Side-chain substitutions in an antibody Fv against an Enterococcus DUF4649 protein

The target is a DUF4649 domain-containing protein from Enterococcus, possibly a single domain of it: MMLEIHYSVAGAEEVKKYDKASDFVGAQYKEVPDLQDNYQVTKVLLDGKEIELDDKTIGGLFNYLNK

The starting Fv, with heavy (HC) and light (LC) chains each numbered sequentially: VH: EVQLVESGGGLVQPGRSLRLSCAASGFTFSDFAMHWARQVPGKGLEWVSGISRNGGTTEYADSVKGRFAMSRDNAKNSLYLEMNSLRTEDTALYYCAKGPATTSPPRFYIMFVWGQGTTVTVSS VL: DIQMTQSPSSLSASVGDRVTITCRASQSIEKFLSWYQQKPGKAPKLLINSVSFLQSGVPPWFSGSGSGTDFTLTISSLQPEDFATYYCQQLYSSTGTFGQGTKVEIK

Predicted starting complex, target first:
Amino acid sequence: MMLEIHYSVAGAEEVKKYDKASDFVGAQYKEVPDLQDNYQVTKVLLDGKEIELDDKTIGGLFNYLNK
Amino acid sequence: EVQLVESGGGLVQPGRSLRLSCAASGFTFSDFAMHWARQVPGKGLEWVSGISRNGGTTEYADSVKGRFAMSRDNAKNSLYLEMNSLRTEDTALYYCAKGPATTSPPRFYIMFVWGQGTTVTVSS
Amino acid sequence: DIQMTQSPSSLSASVGDRVTITCRASQSIEKFLSWYQQKPGKAPKLLINSVSFLQSGVPPWFSGSGSGTDFTLTISSLQPEDFATYYCQQLYSSTGTFGQGTKVEIK
């Protein structure tokens, strides 16, 4: 399931893509995670479908997918 | 190469205090959570305490809460454990461990790199 | 406190054997469990994060599975360098509890 993450860093919108949602989850378990937990999430697509988050941060996305 | 070197272990009597130190090198110390863990001979591993990268949050295992105080000095790349009211069951090899660059559970508790340890013996 | 129980406490196996180590939590810890390897006289080494994410440099014959209360570390083809004591750690709560360890000895 392809994951596309739109997030904000210092006011700039960024996009990060992963081939699978599990690739993102694994990347966030690294000693230095790919993305900081406090980055604001503006949109997330999972296989092209937008998902809703209660906590709209990278940390919130991690918790949503790490189940 | 990441290096974590513990010191300050020794033989102490029950009820006394001891201060452990951990000198860190080979990485940006202030970017990472840090932990103390211990290993009792003949028993397994036990997480003791953890501290956020800026020192703003500390957590302790129930077995040491109220007796141990963990701190860090990011300017000196050093981690500390003040152990008060020591008990015989605190006898162990104490490890300094490098955590992740995040403070969020569940990842906070992961210990990526461990030192070689310093021995604390609490005996009459 | 969450209790982590490993089984077996020890085992002997031959090079090439499939080895399975289990870890049971006293309550659900979801997938919040890591595995460590400790060789004699050495500090522990992180093997696996959150059940199944292998650390960089960990051989591909290590794998993990499970969720909730029951978790498994599998060594699909045991190598001479894999004899060690293996520990699980729950990541769910601040007690950071480890299992008591499983010693793997080469027969």
């Amino acid at each position: 399931m392809m994951l596309e993450i739109h997030y904000s860093v210092a006011g700039a919108e960024e996009v990060k893509k992963y081939d699978k949602a599990s690739d993102f989850v694994g990347a966030q378990y690294k000693e230095v995670p790919d993305l900081q937990d406090n980055y604001q999430v503006t949109k997330v697509l999972l296989d092209g479908k937008e998902i809703e988050l209660d906590d709209k941060t990278i940390g919130g996305l991690f918790n949503y997918l790490n189940k | 190469e990441v290096q974590l070197v513990e010191s300050g272990g020794g033989l102490v009597q029950p009820g006394r205090s001891l201060r452990l130190s951990c000198a860190a090198s080979g990485f940006t110390f202030s970017d990472f959570a840090m932990h103390w863990a211990r290993q009792v001979p003949g028993k397994g591993l036990e997480w003791v305490s953890g501290i956020s990268r800026n020192g703003g949050t500390t957590e302790y295992a129930d077995s040491v809460k109220g007796r141990f105080a963990m701190s860090r000095d990011n300017a000196k790349n050093s981690l500390y454990l003040e152990m008060n009211s020591l008990r015989t069951e605190d006898t162990a090899l104490y490890y300094c461990a490098k955590g992740p660059a995040t403070t969020s559970p569940p990842r906070f508790y992961i210990m990526f790199v461990w030192g070689q340890g310093t021995t604390v013996t609490v005996s009459s | 406190d969450i209790q982590m129980t490993q089984s077996p406490s020890s085992l002997s196996a031959s090079v090439g054997d499939r080895v399975t180590i289990t870890c049971r939590a006293s309550q659900s810890i979801e997938k919040f469990l890591s595995w460590y390897q400790q060789k004699p006289g050495k500090a522990p080494k992180l093997l696996i994060n959150s059940v199944s994410f292998l650390q960089s440099g960990v051989p591909p014959w290590f794998s993990g599975s499970g969720s909730g209360t029951d978790f498994t570390l599998t060594i699909s083809s045991l190598q001479p360098e894999d004899f060690a004591t293996y520990y699980c750690q729950q990541l769910y709560s601040s007690t950071g509890t480890f299992g008591q360890g499983t010693k793997v000895e080469i027969k």

Every structure described here, and every gain, loss or absence of change in binding, is computed rather than measured.

Predicted binding for the HC G99T mutant is weaker than for the starting design, which remains the current lead. Both glycine and threonine at this CDR-H3 position only graze target Glu31. Nearby, however, HC Phe32 loses its packing against target Glu31 and Val32, and HC Lys98 no longer packs against Glu31. A branched side chain may distort a loop base that suits glycine.

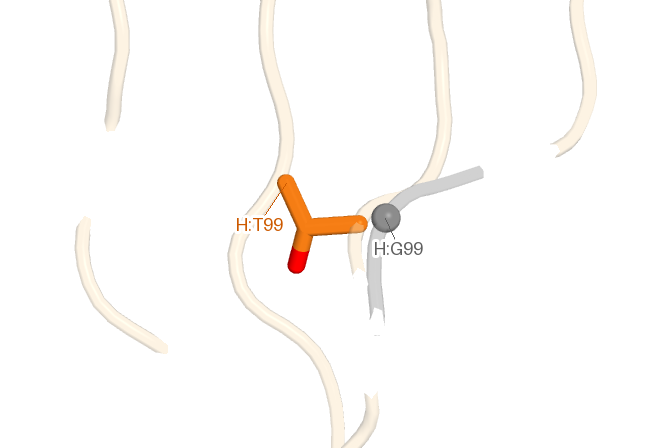
HC G99T, with the old side chain in gray and the new in orange; target residues, blue in these close-ups, are too distant to appear here. Only one of the repeated predictions is pictured each time, with dashes for its possible hydrogen bonds; some don't hold up in repeat predictions, and the text doesn't count them.

Modelling HC F112L shows a large loss of binding. Phe112, in CDR-H3, lies against target loop residues Lys30 and Glu31, whose aliphatic stems offer a surface for a flat ring. The leucine mutant cannot be placed on the target with confidence, so its contacts are unknown, but hydrophobicity alone appears insufficient.

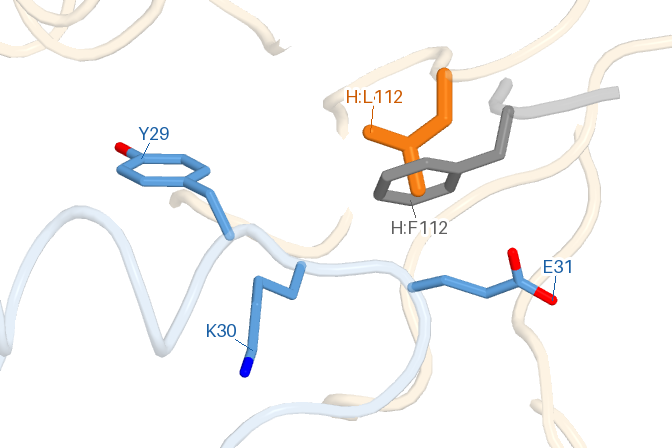
HC F112L beside target Tyr29, Lys30 and Glu31.

With HC A101S and LC F32Y in the sequence, affinity is expected to be about unchanged, and neither is kept. In CDR-H3, Ser101 retains alanine's main-chain hydrogen bond with target Glu31 and trades packing on target Val32 for another bond to the Glu31 backbone. Tyr32 in CDR-L1, like the phenylalanine, only brushes target Tyr29 and Asn66. Surrounding contacts shift, with LC Ser50 bonding to Asn66 instead of Tyr29, to no evident net effect.

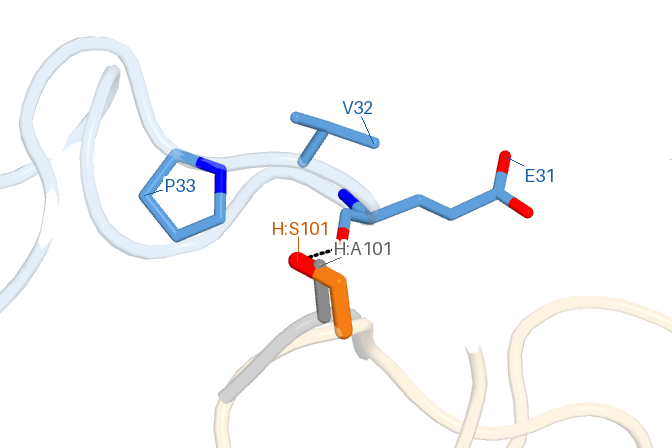
HC A101S with target Glu31, Val32 and Pro33.

The substitution HC F112K greatly loosens the predicted hold on the target. Lysine might seem a partner for target Glu31, but it removes the ring and could bring positive charge close to target Lys30 and HC Lys98. No reliable bound arrangement emerges, so this explanation is tentative.

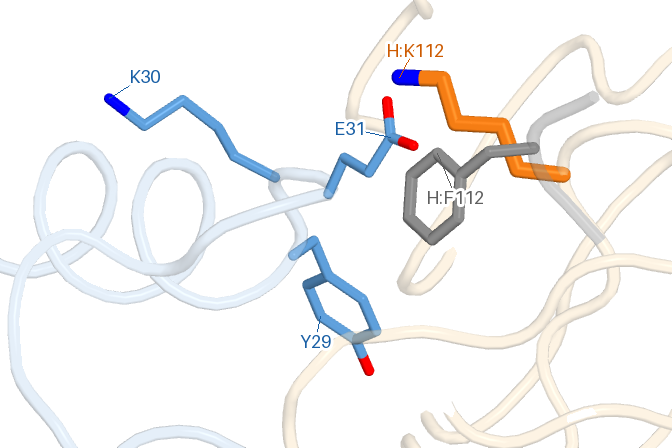
HC F112K near target Tyr29, Lys30 and Glu31.

The HC T102K mutant is predicted to bind less tightly than the current lead. Thr102 in CDR-H3 hydrogen-bonds to target Asp37, whereas lysine packs against target Gln36 and forms no salt bridge with the aspartate. New contacts from HC Thr103 and Ser104 do not compensate. A short hydroxyl side chain probably fits this carboxylate better than a long, flexible cation.

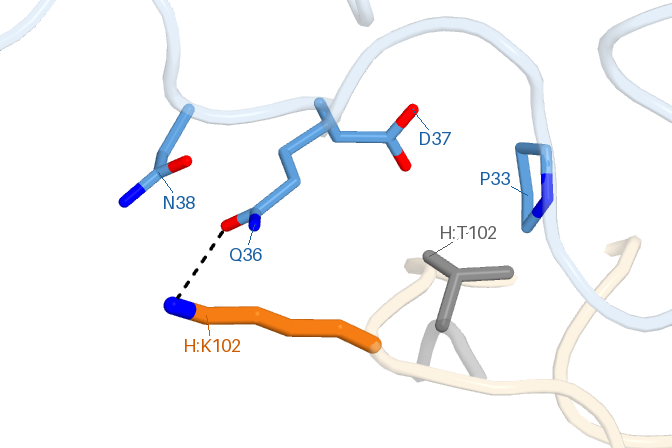
HC T102K with target Pro33, Gln36, Asp37 and Asn38.

For HC T103H together with LC E30R, computed binding is stronger, and this mutant becomes the current lead. Neither threonine nor histidine at HC 103, in CDR-H3, makes a steady target contact. In CDR-L1, Glu30 has none either, but Arg30 hydrogen-bonds to the backbone of target Asn66 and packs against the terminal Lys67. Arginine's reach offers a plausible explanation, although the pairing prevents assigning credit to either substitution.

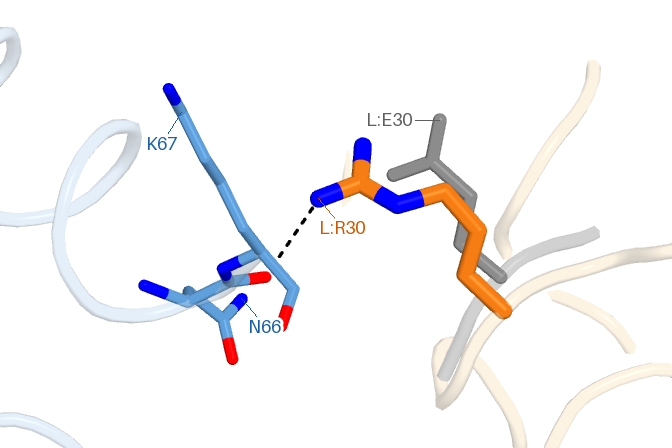
LC E30R with target Asn66 and Lys67.

Evaluation of LC N49K predicts improved binding, and the lysine joins the current lead. This framework position borders CDR-L2. Asparagine both packs on target Tyr29 and hydrogen-bonds to its backbone, while lysine retains only the packing. The contacts do not explain the gain, though added positive charge could suit a target that is acidic overall.

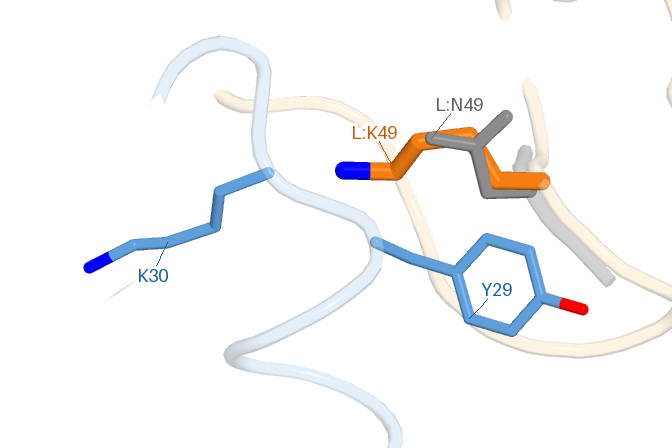
LC N49K beside target Tyr29 and Lys30.

Once HC A101M and LC S50V are introduced, predicted affinity falls. Met101 packs on target Val32 and Pro33 but loses the main-chain bond with Glu31. Val50, in CDR-L2, still packs on target Tyr29 but lacks the hydroxyl with which serine bonds to it. Hydrogen bonds from HC Thr102 to target Asp37 and from HC Arg107 to the target Gln28 backbone also disappear. Nonpolar contact seems a poor exchange for these bonds, though each substitution's share is unknown.

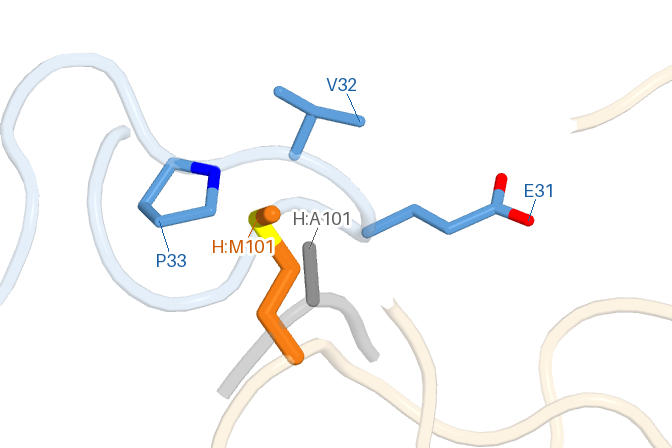
HC A101M with target Glu31, Val32 and Pro33.

The effect of HC F112G is a much looser computed grip. Glycine makes no steady target contact, so the ring's packing on target Lys30 and Glu31 is gone. HC Lys98 and Ala101 also lose packing on Glu31 and Val32, respectively, and new LC contacts do not make up the deficit. The ring may support its neighbours as well as touching the target.

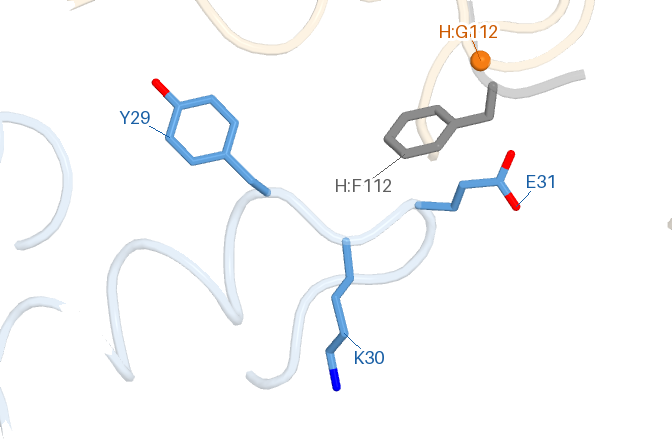
HC F112G near target Tyr29, Lys30 and Glu31.

HC F112L, now placed in the current lead, is predicted to bind far less tightly than that lead. This time the contacts can be read: leucine packs on target Glu31 but not on Lys30. A branched aliphatic group apparently cannot span the surface that phenylalanine covers.

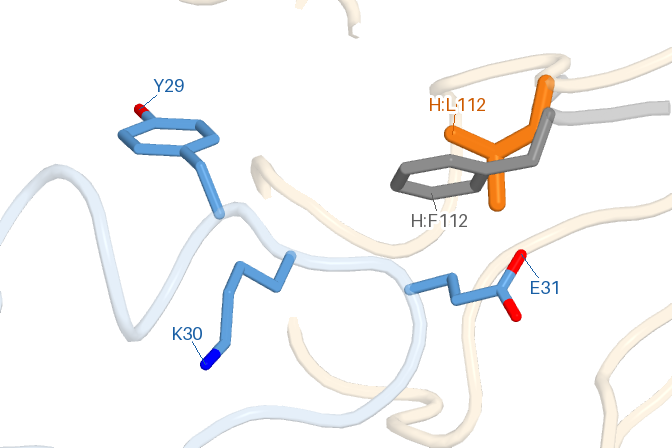
HC F112L in the current lead, with target Tyr29, Lys30 and Glu31.

Modelled binding for HC A101S alone seems level with the current lead, so alanine stays. Serine again preserves the main-chain bond with target Glu31 and exchanges packing on Val32 for a second bond to the Glu31 backbone. Small size may matter more than polarity here, since both small residues retain the pairing that the methionine-containing mutant loses.

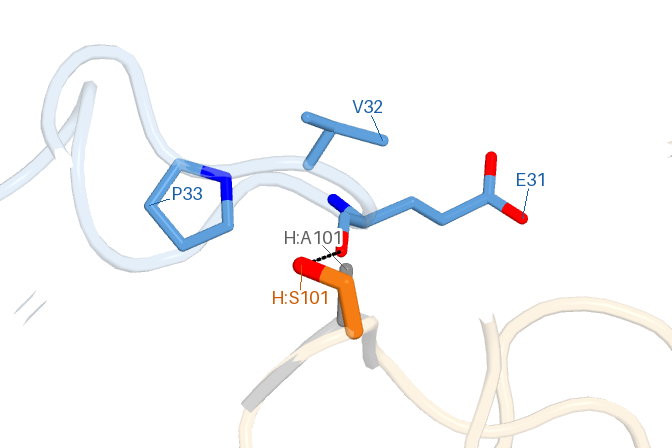
The single substitution HC A101S with target Glu31, Val32 and Pro33.

When HC T102Y and HC F112K are evaluated together, predicted binding suffers greatly. The pair replaces both the threonine that bonds to target Asp37 and the ring that rests on target Lys30 and Glu31, and the modelled complex is too uncertain to interpret. F112K alone causes a large loss in the starting design, so little can be concluded about tyrosine.

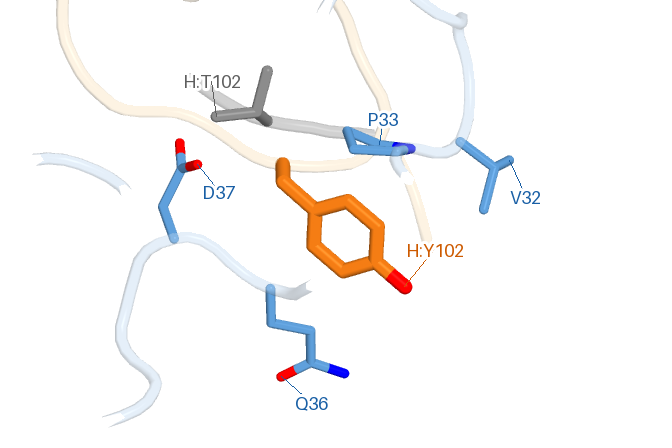
HC T102Y with target Val32, Pro33, Gln36 and Asp37.

With LC S50Q in place, expected affinity stays about the same, and the substitution is not carried forward. Glutamine keeps serine's packing and hydrogen bond with target Tyr29 and also bonds to target Asn66. LC Lys49 gains a bond to the Tyr29 backbone, while HC Lys98 and Pro106 lose packing on target Glu31 and Tyr29, respectively. These changes may simply offset one another.

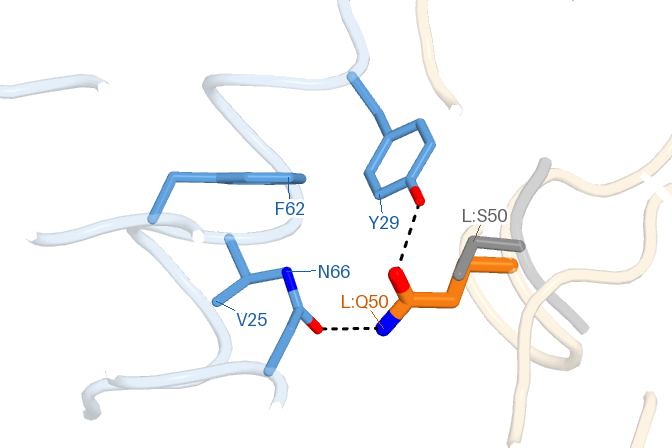
LC S50Q among target Val25, Tyr29, Phe62 and Asn66.

Combining HC P100D with LC F32L makes the predicted hold much looser. Pro100 in CDR-H3 only skims target Lys30 and Glu31, whereas aspartate packs against Glu31, bringing like charges together. Leu32 remains as marginal to target Tyr29 and Asn66 as phenylalanine. HC Thr102 loses its bond to target Asp37, and HC Lys98 and Pro106 lose packing. Repulsion and the loss of proline's rigidity are plausible causes, but the LC substitution may contribute.

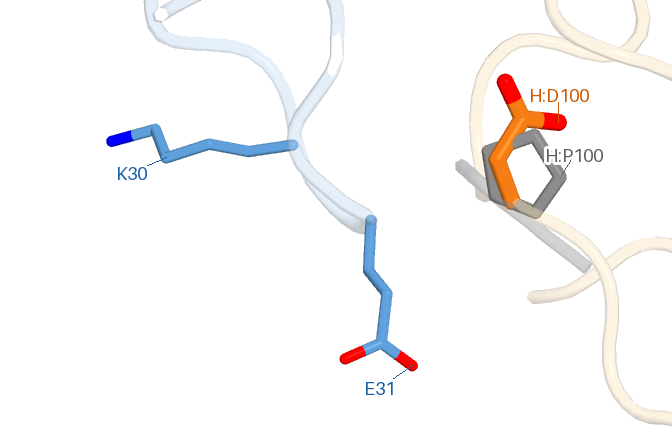
HC P100D beside target Lys30 and Glu31.

The HC Y109F mutant is computed to bind about as tightly as the current lead, and tyrosine is retained. Neither ring at this CDR-H3 position touches the target steadily, so the hydroxyl appears dispensable.

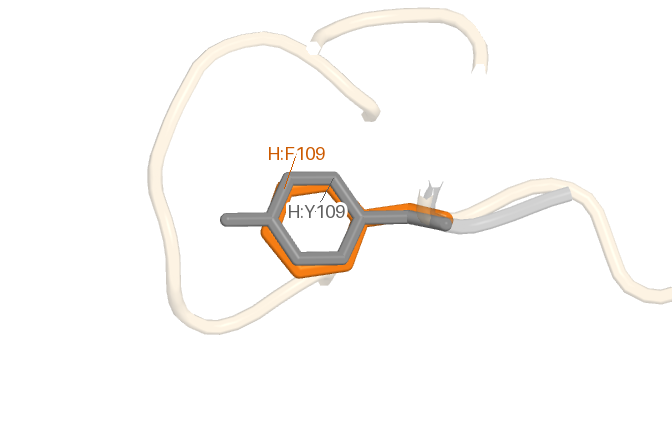
HC Y109F, with no target residue near enough to be shown.

Binding strength for LC F53W is likewise predicted to match the current lead, which keeps phenylalanine. This CDR-L2 ring lies on a target helix at Val25, Gly26 and Tyr29, where glycine's lack of a side chain leaves room for a flat group. Tryptophan extends the contact to target Ser22, while HC Pro106 loses its packing on Tyr29. The larger ring fits without evident benefit.

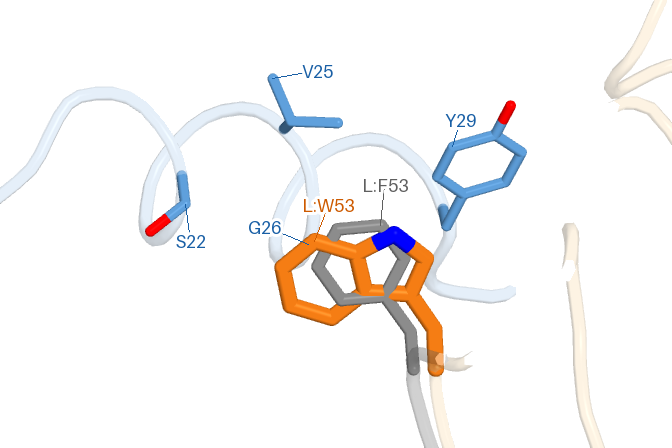
LC F53W against target Ser22, Val25, Gly26 and Tyr29.

Modelling HC K98N gives a large drop in binding. Lys98, at the base of CDR-H3, packs against target Glu31 and forms a salt bridge with it. Asparagine, shorter and uncharged, makes no steady target contact. Other mutants lose the packing alone with little effect, which suggests that the ion pair is the important part.

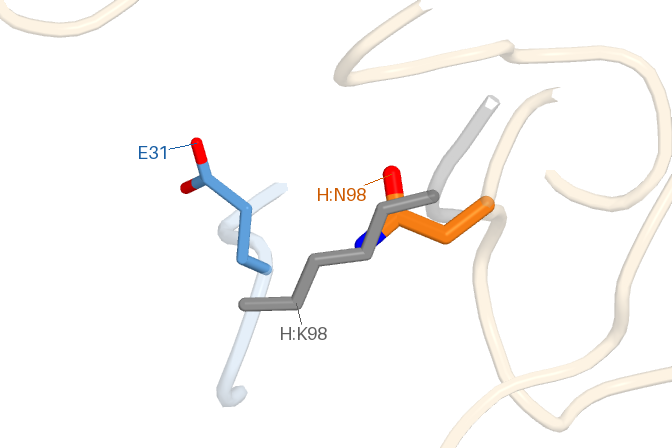
HC K98N with target Glu31.

Once HC H103D is in the sequence, predicted affinity is higher, and this mutant becomes the current lead. Neither histidine nor aspartate has a steady target contact, so direct interactions do not account for the gain. An effect on the shape of CDR-H3 is possible but unproven.

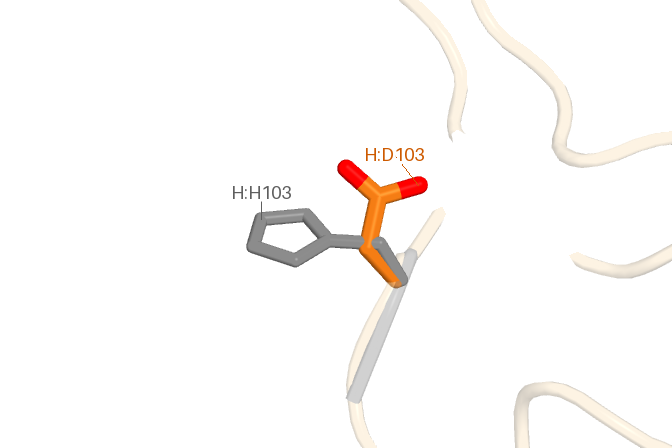
HC H103D, with no target residue close enough to be drawn.

This mutant is the best design overall, differing from the start by HC T103D, LC E30R and LC N49K. Its interface is modelled with confidence, and its predicted binding is far stronger than that of the starting Fv.

The final sequence is: VH: EVQLVESGGGLVQPGRSLRLSCAASGFTFSDFAMHWARQVPGKGLEWVSGISRNGGTTEYADSVKGRFAMSRDNAKNSLYLEMNSLRTEDTALYYCAKGPATDSPPRFYIMFVWGQGTTVTVSS VL: DIQMTQSPSSLSASVGDRVTITCRASQSIRKFLSWYQQKPGKAPKLLIKSVSFLQSGVPPWFSGSGSGTDFTLTISSLQPEDFATYYCQQLYSSTGTFGQGTKVEIK

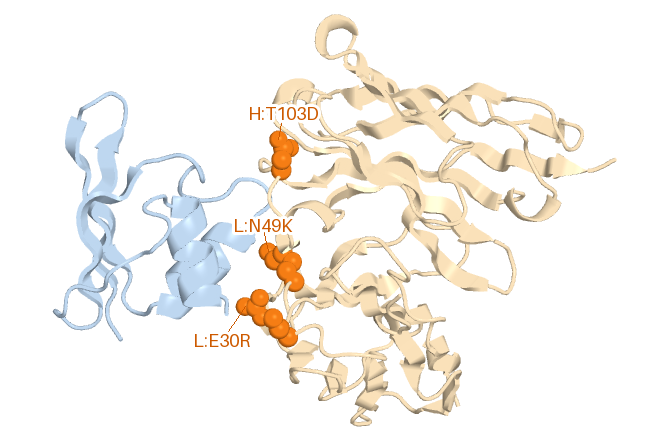
The whole final complex, with the target in pale blue, the binder in pale orange and side chains that differ from the start as orange spheres.

The predictions favor a binder that grips the target loop from Lys30 to Asp37 while surrounding Tyr29 on the adjoining helix. Target Glu31 calls for a long cation at HC 98 and a small residue at HC 101 that allows main-chain pairing. Phenylalanine at HC 112 covers Lys30 and Glu31, and every replacement tried there is strongly disfavored. Target Asp37 is met by hydrogen bonds from HC Thr102 and Ser104 and a salt bridge from HC Arg107, although only position 102 is varied.

Around target Tyr29, the models favor lysine over asparagine at LC 49 and accept serine or glutamine at LC 50 and phenylalanine or tryptophan at LC 53. HC Pro106, Arg107 and Ile110 complete this packing. The preferred design also has arginine at LC 30, reaching the target's C-terminal end, and aspartate at HC 103, without direct contact. The predictions argue against threonine at HC 99, lysine at HC 102 and asparagine at HC 98. Less certainly, because the evidence comes from paired substitutions, they discourage an acid at HC 100 beside Glu31 and nonpolar replacements that cost hydrogen bonds at HC 101 or LC 50.